# A nanobody against peptide deformylase

The target is a peptide deformylase from unclassified Elusimicrobiota, an enzyme that removes the formyl group from newly made proteins. The site combines helix faces and loops with parts of the adjoining strands.

Target sequence: MSLLPIVKMGEPVLRKKTVPVTAFDEALRQILEDMFQTMYAAPGVGLAANQVGLTGRFAVIDVHSEGKRRPMAIINPVIESRSGKIIEEEGCLSIPGFAARIKRSARVRVRAIDQNGLPVVIEGEGLLARCLQHEIDHLNGVFYIDHLSLLQRLRIKREIARRKKSKLF

Starting nanobody: QLQLVESGGGLVQAGGSMRLSCAASGSIDDYPAGWHRQAPGKQRELVAAIYDDRTFYDDSVKGRFTISRDNTKNTVYLQMNSLKVEDTAVYYCARPNPAAFNAAYWGQGTQVTVSS

Here is the predicted structure of the unmutated complex.
């Protein structure tokens, strides 16, 4: 059992839209388990399949509620509705060493499939809502920095390029 | 607010042993924890992690390093045996920060220097 390599910003797979999952088998469940382990070890609270070089439409999330872990897998997720506004700092495992304040919907309703192939509806608020939107963005080839002003985004991209030349990214 | 403080680093000869400690200001029994290291001019890399009843080790340290925790002391340990010069780095303790979404709690780091 080994961790999956986390792909960093600049790799083409991160910009490609993921492909819907059609098989809900033990192979998928093993991949999801490897993704949870990768996420925890990074460490992080959310990880999308394309962040580990996979092309299927799935992600794993574990945001704590009342001090208790709440792990979940979301397969073929769709945001059905969103409301409210929350602006908080976000980081990304594919953009290490960076963070920015990002505007998100404060509440979302997400329809997905769980790891057993069963339909699930997730009512997200606060951190869970932010995490759901962040991971679904990844599955659509979108980074959190795409929500920043052009100047902020260009400054981050320039610094990433500098750190890559120095092998610090 | 959770705080992580590393200790136990220092100078050691190659082939030697050292134990690092990471004291947390709160309970760690429900939270994943990990040790990372950063050598000069290199990226920070995962060394070992512990979550639930499972452990993970990078291949470069497998068989030489052991991660463990003592929940009565809210402390995570890294036992390092058969140290090599390439293990020289600043070692950081880390765990997820659920409030700041994919930004982790990190300690300030402890220097480990392995001399030949």
């Amino acid at each position: 059992m080994s961790l999956l390599p986390i792909v960093k910003m600049g790799e083409p797979v991160l910009r490609k839209k993921t492909v819907p999952v059609t098989a809900f088998d033990e192979a998928l469940r093993q991949i999801l388990e490897d993704m949870f382990q990768t996420m925890y070890a990074a460490p992080g609270v959310g990880l999308a399949a394309n962040q580990v070089g996979l092309t299927g439409r799935f992600a794993v999330i574990d945001v704590h509620s009342e001090g208790k872990r709440r792990p979940m897998a979301i397969i073929n997720p769709v945001i059905e509705s969103r409301s409210g506004k929350i602006i908080e700092e976000e980081g990304c495992l594919s953009i290490p060493g960076f963070a920015a304040r990002i505007k998100r919907s404060a509440r979302v309703r997400v329809r997905a499939i769980d790891q057993n192939g069963l339909p699930v509806v997730i009512e997200g608020e606060g951190l869970l809502a932010r995490c759901l939107q962040h991971e679904i963005d990844h599955l659509n080839g979108v980074f959190y920095i795409d929500h920043l002003s052009l100047l902020q985004r260009l400054r981050i991209k320039r610094e990433i390029a500098r750190r890559k030349k120095s092998k610090l990214f | 607010q959770l705080q992580l403080v590393e200790s136990g680093g220092g100078l050691v000869q190659a082939g030697g042993s050292m134990r690092l400690s990471c004291a947390a200001s709160g309970s760690i029994d429900d939270y994943p924890a990990g040790w990372h290291r950063q050598a000069p001019g290199k990226q920070r890399e995962l060394v070992a992690a512990i979550y639930d009843d499972r452990t993970f080790y990078d291949d470069s340290v497998k068989g030489r390093f052991t991660i463990s925790r003592d929940n009565t002391k809210n402390t995570v340990y890294l036992q390092m045996n058969s140290l090599k010069v390439e293990d020289t780095a600043v070692y950081y303790c880390a765990r997820p920060n659920p409030a700041a979404f994919n930004a982790a709690y990190w300690g300030q780091g402890t220097q480990v220097t392995v001399s030949s």

All structures and outcomes described here come from computation, not measurement. Residues are numbered sequentially along each chain, without an antibody scheme.

At the start, the binder's CDR2 and nearby framework cover the target helix bearing Gln37, Tyr40 and Ala41, while CDR1 meets target His64. CDR3 crosses target Pro43 and reaches a pocket lined by target Val45, Glu90, Gly91, Cys131 and His134. Each trial modifies the best design so far, and its changes are kept only if it ranks higher.

## The helix face and neighboring loops

Trial 1 makes p.Arg54Met in CDR2, where the arginine forms a salt bridge with target Glu33. The variant ranks lower than the starting design. Methionine rests against target Tyr40 and binder Phe56 gains contact with target Gln37, but this packing apparently cannot replace the charge pair.

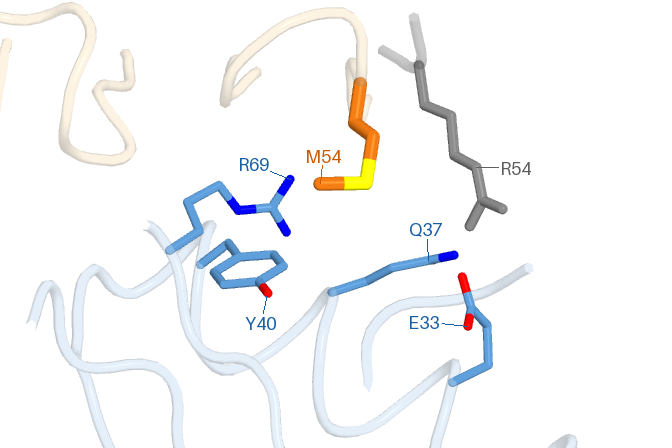
The p.Arg54Met change, with the old side chain in gray, the new one in orange, and target Glu33, Gln37, Tyr40 and Arg69 in blue. Throughout, dashed lines are the polar contacts of just the one model drawn; the description keeps to bonds found in a majority of the models.

In trial 2, p.Pro96Phe replaces a CDR3 proline lying against target Pro43, Gly44 and Val45. The calculation disfavors it. Phenylalanine touches the same residues, and binder Asn102 gains hydrogen bonds to target Cys92 and Glu135. However, binder Pro32, His36 and Ala94 lose their respective contacts with target Tyr40, Ala41 and Pro43, suggesting that the bulky ring displaces its neighbors.

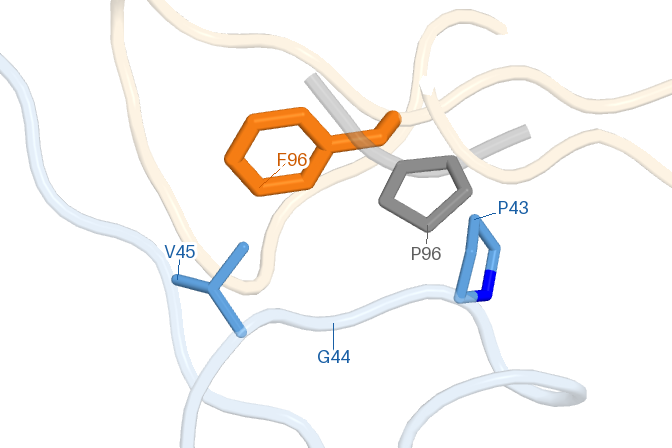
The p.Pro96Phe change beside target Pro43, Gly44 and Val45.

Trial 3, p.Pro32Met, alters a CDR1 residue that sits against target Tyr40. It is predicted to be neutral. Methionine keeps that contact, so either nonpolar side chain seems adequate beside the aromatic ring.

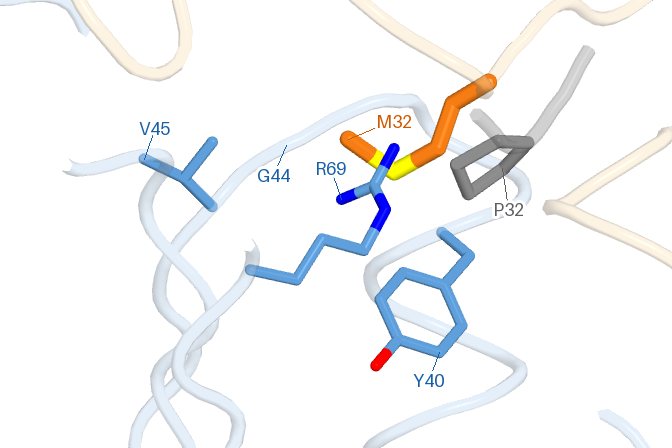
The p.Pro32Met change with target Tyr40, Gly44, Val45 and Arg69.

Binder Tyr31 leans on target His64, and trial 4 shortens it with p.Tyr31Ser. This design is predicted to bind more weakly. Serine finds no lasting partner, and binder His36 loses its hydrogen bond to the backbone of target Ala41. Serine probably lacks the reach and surface to cover the histidine.

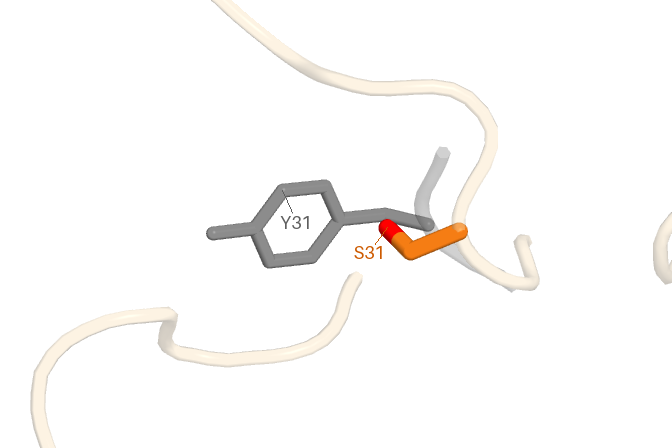
The p.Tyr31Ser change, with the old binder overlaid on the new pose and no target residue near enough to draw.

## CDR3 and the pocket rim

Trial 5 combines p.Ala99Thr/p.Ala100Asn. Binder Ala99 only grazes target Arg130, as binder Ala100 does target Glu89 and Gly91. The ranking stays about the same. Threonine brushes target Arg130 and asparagine target Glu89, so the added polar groups seem to find no firm partners.

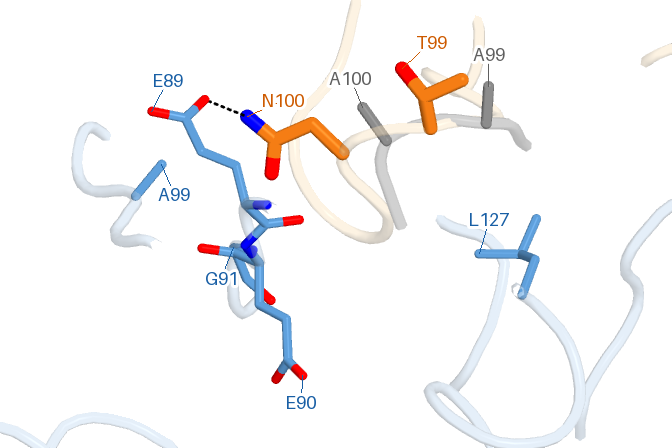
The p.Ala99Thr/p.Ala100Asn changes near target Glu89, Glu90, Gly91, Ala99 and Leu127.

Trial 6 applies p.Ala100Val to the same alanine at the edge of target Glu89 and Gly91. The calculation has no clear preference. Valine does settle against target Glu89 and Glu90, but nonpolar contact with charged residues may be worth little.

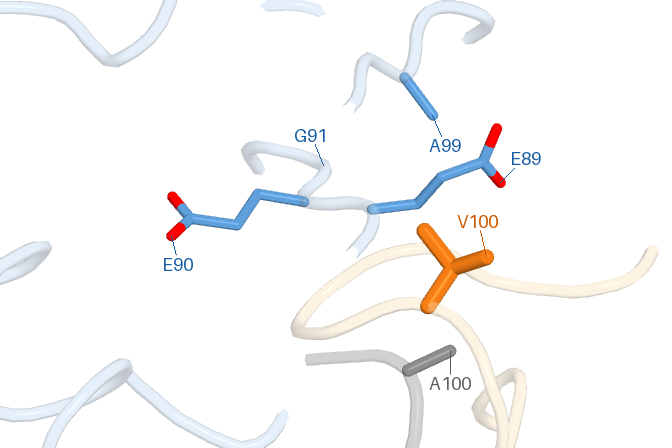
The p.Ala100Val change with target Glu89, Glu90, Gly91 and Ala99.

In trial 7, p.Asn97Val replaces a residue with no persistent target contact. The change is predicted to be deleterious. Valine also stays clear of the target, while binder Phe56 gains contact with target Gln37. The contacts do not explain the result; asparagine may support the loop's shape.

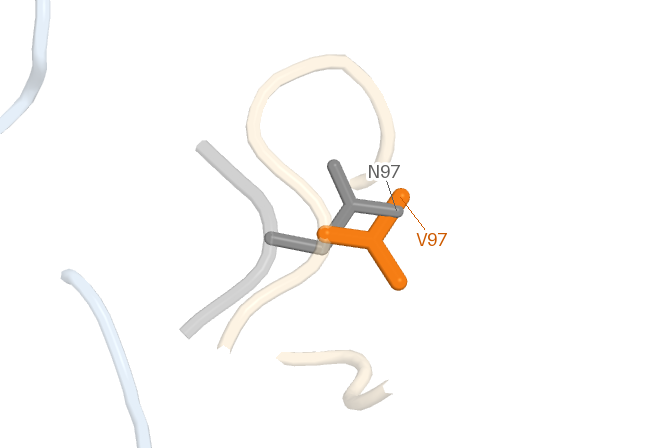
The p.Asn97Val change, with no target residue close enough to show.

Trial 8, p.Asn97Met/p.Pro98Trp, changes that asparagine along with a proline that skims target Leu127. The pair ranks lower. Methionine makes no stable contact, tryptophan only brushes target His64 and Leu127, and the bond from binder His36 to target Ala41 disappears. Altered loop geometry is plausible, though neither change can be blamed alone.

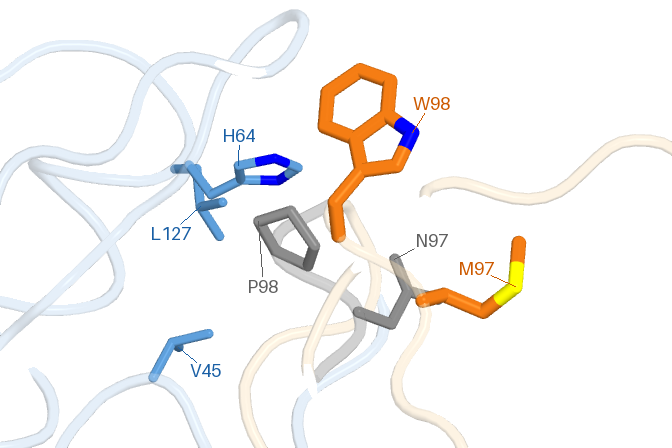
The p.Asn97Met/p.Pro98Trp changes with target Val45, His64 and Leu127.

Trial 9 introduces p.Ala94Ser where the base of CDR3 meets target Pro43. The predicted effect is neutral. Serine, similarly small, preserves the contact. Binder His36 again loses its bond to target Ala41, which suggests that this loss alone does not account for the earlier declines.

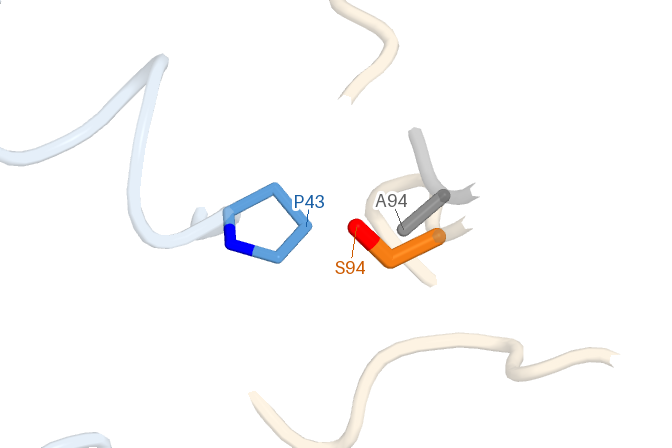
The p.Ala94Ser change beside target Pro43.

With p.Ala100Thr, trial 10 revisits the alanine that grazes target Glu89 and Gly91. It ranks about level with the best design so far. Threonine makes only glancing contact with target Glu89, Glu90 and Gly91, consistent with a tolerant rim position.

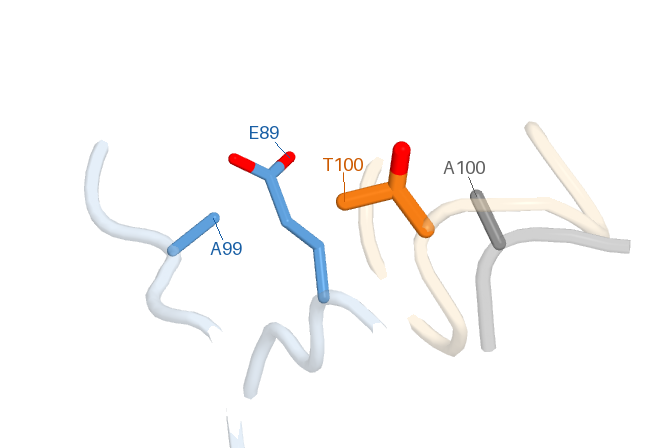
The p.Ala100Thr change near target Glu89 and Ala99.

Trial 11, p.Arg95Asp, reverses the charge of a residue that scarcely reaches target Pro43. It is disfavored by the calculation. Aspartate has the same faint contact, so the interface offers no explanation. The arginine may matter for the binder's own structure or charge balance.

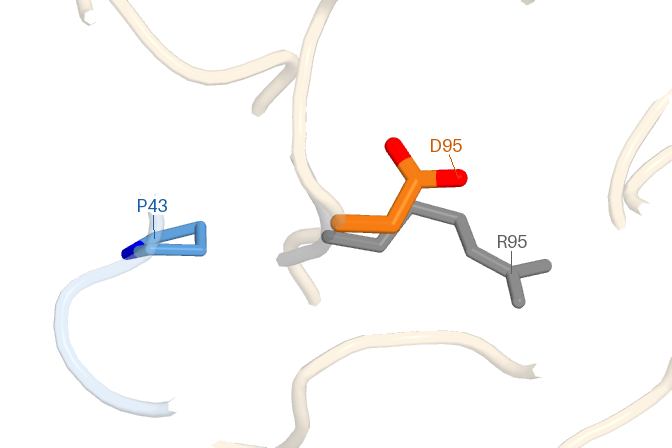
The p.Arg95Asp change beside target Pro43.

Trial 12 makes p.Ala99Glu/p.Ala103Leu, still on the starting design. Binder Ala99 lightly touches target Arg130, and binder Ala103 has no steady partner. The variant is predicted to bind more tightly and becomes the best design so far. Glutamate brushes target His64, Leu127 and Arg130, while leucine lies against target Gly91 and Ala99. Added nonpolar packing and a negative charge near the arginine could each help, but this trial cannot separate them.

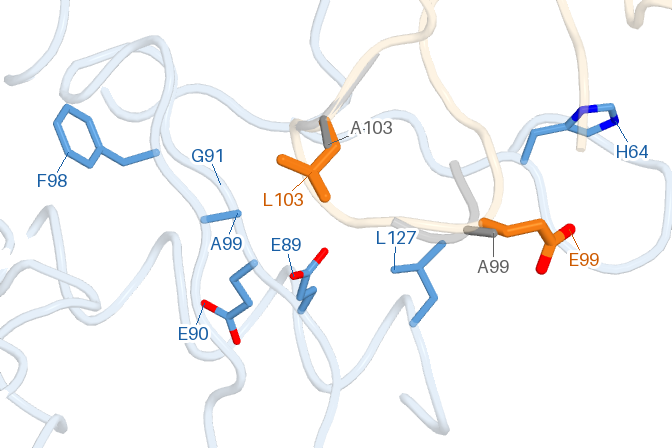
The p.Ala99Glu/p.Ala103Leu changes among target His64, Glu89, Glu90, Gly91, Phe98, Ala99 and Leu127.

Trial 13 applies p.Phe56Ile/p.Leu103Ala to that design, whose Phe56 contacts target Leu3 and whose Leu103 contacts target Gly91 and Ala99. Together they are predicted to be neutral, and neither is kept. Isoleucine touches target Leu3 and Gln37, the latter lost by binder Tyr51. Alanine only skims the rim, and the backbone bond to target Gly91 passes from binder Phe101 to Ala100. The leucine may be dispensable, or the isoleucine may offset its loss.

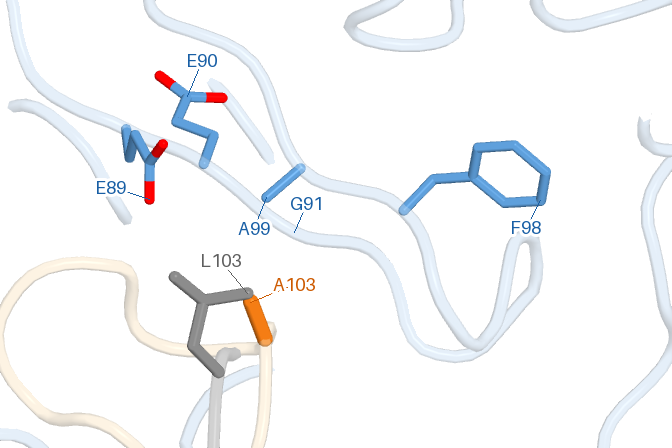
The p.Leu103Ala change with target Glu89, Glu90, Gly91, Phe98 and Ala99.

## The pocket and its approach

Trial 14 makes p.Phe101Pro. The phenylalanine sits among target Val45, Glu90, Cys131, His134 and Glu135, with a backbone hydrogen bond to target Gly91. The ranking is essentially unchanged. Proline keeps that bond and contacts target Glu90, Leu127, Arg130 and Cys131, while binder Asn102 gains packing against target Gly46, Cys92 and Leu93. The pocket apparently does not require an aromatic ring.

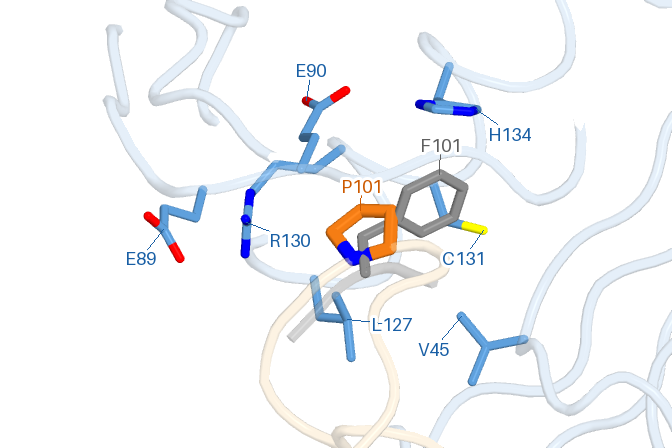
The p.Phe101Pro change among target Val45, Glu90, Leu127, Arg130, Cys131 and His134.

In trial 15, p.Phe101Ile replaces the same pocket phenylalanine. The calculation favors this change, and it is carried forward. Isoleucine fits against target Glu90, Arg130, Cys131 and His134 and retains the bond to target Gly91. Binder Pro98 takes over from Tyr31 in bonding to the backbone of target His64, and binder Asn102 and Leu103 gain contact with target Leu93 and Glu90, respectively. A side chain between proline and phenylalanine in size may fill the pocket while letting the loop settle.

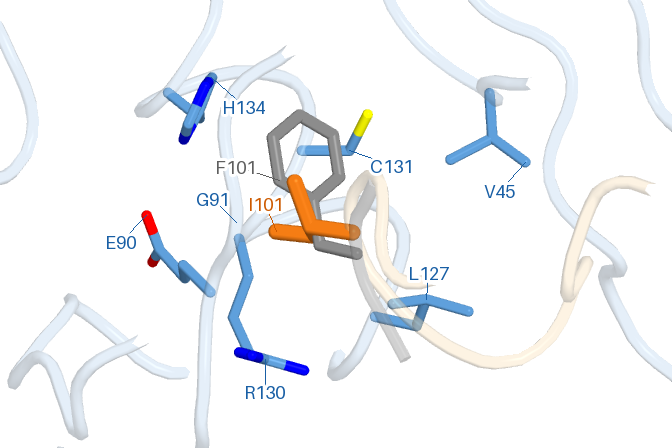
The p.Phe101Ile change among target Val45, Glu90, Gly91, Arg130, Cys131 and His134.

Trial 16, p.Ala100Ser, alters an alanine that now lightly touches target Val45 and Leu127. It ranks about the same, so alanine stays. Serine makes the same faint contacts, and binder Arg54 loses contact with target Met1. The side chain here again seems to matter little.

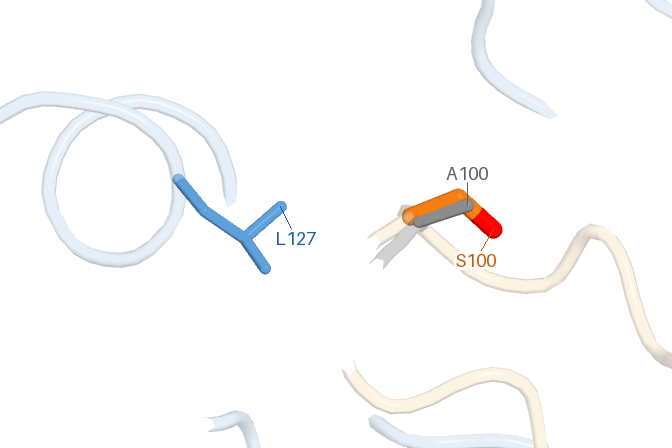
The p.Ala100Ser change near target Leu127.

Trial 17 makes p.Pro96Gly, removing a ring that now rests on target Pro43. The change is predicted to be beneficial and is kept. Glycine hardly touches that proline, and binder Trp106 loses it too, while binder Tyr31 leaves target Arg69. Binder Tyr51 gains contact with target Ala41, and binder His36 shifts its bond from the backbone of target Ala41 to Ala42. Less bulk or more backbone freedom may improve the overall seating, which would also fit the result with phenylalanine.

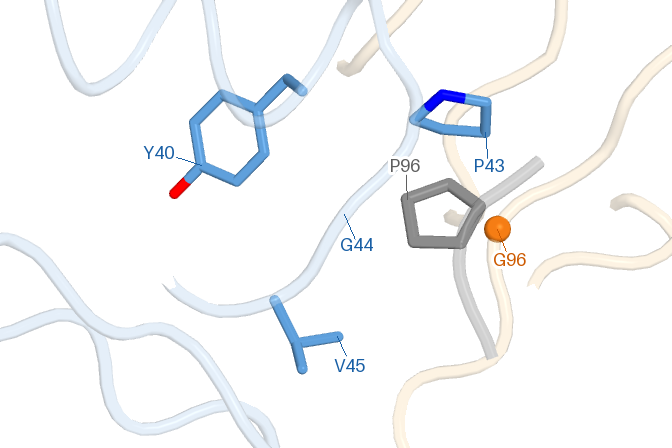
The p.Pro96Gly change with target Tyr40, Pro43, Gly44 and Val45.

## The whole interface

The best design overall carries p.Pro96Gly/p.Ala99Glu/p.Phe101Ile/p.Ala103Leu. It ranks far higher than the start, and its interface is predicted with confidence.

Final sequence: QLQLVESGGGLVQAGGSMRLSCAASGSIDDYPAGWHRQAPGKQRELVAAIYDDRTFYDDSVKGRFTISRDNTKNTVYLQMNSLKVEDTAVYYCARGNPEAINLAYWGQGTQVTVSS

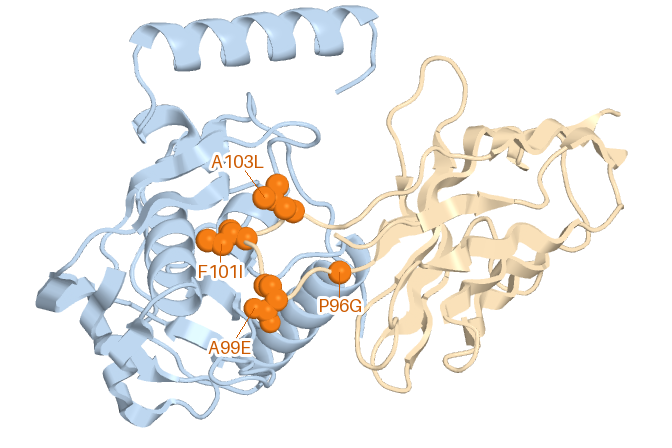
The final complex, with the target in pale blue, the binder in pale orange, and side chains that differ from the start as orange spheres.

In the pocket, the predictions favor a branched aliphatic residue, isoleucine, at binder position 101, with its backbone bonded to target Gly91. Beside it, binder Asn102, never varied, bonds to the backbone of target Val45 and Gly46. Binder Glu99, now hydrogen-bonded to target His64, and Leu103, lying along target Glu89 to Gly91, are favored as a pair. Glycine is preferred at binder position 96, while position 100 tolerates the small and medium side chains tried.

Outside the pocket, the modelled interface uses binder aromatics: Tyr31 on target His64, Tyr51 on the helix and Phe56 on target Leu3. Binder Asp52 adds a salt bridge to target Arg69, and framework His36 and Gln43 bond to the backbone of target Ala42 and Phe169.

The predictions argue against a bulky ring at binder position 96, serine at 31, aspartate at 95 and hydrophobic replacements for Asn97. They also prefer arginine to methionine at binder position 54, although its starting salt bridge is absent from the final model.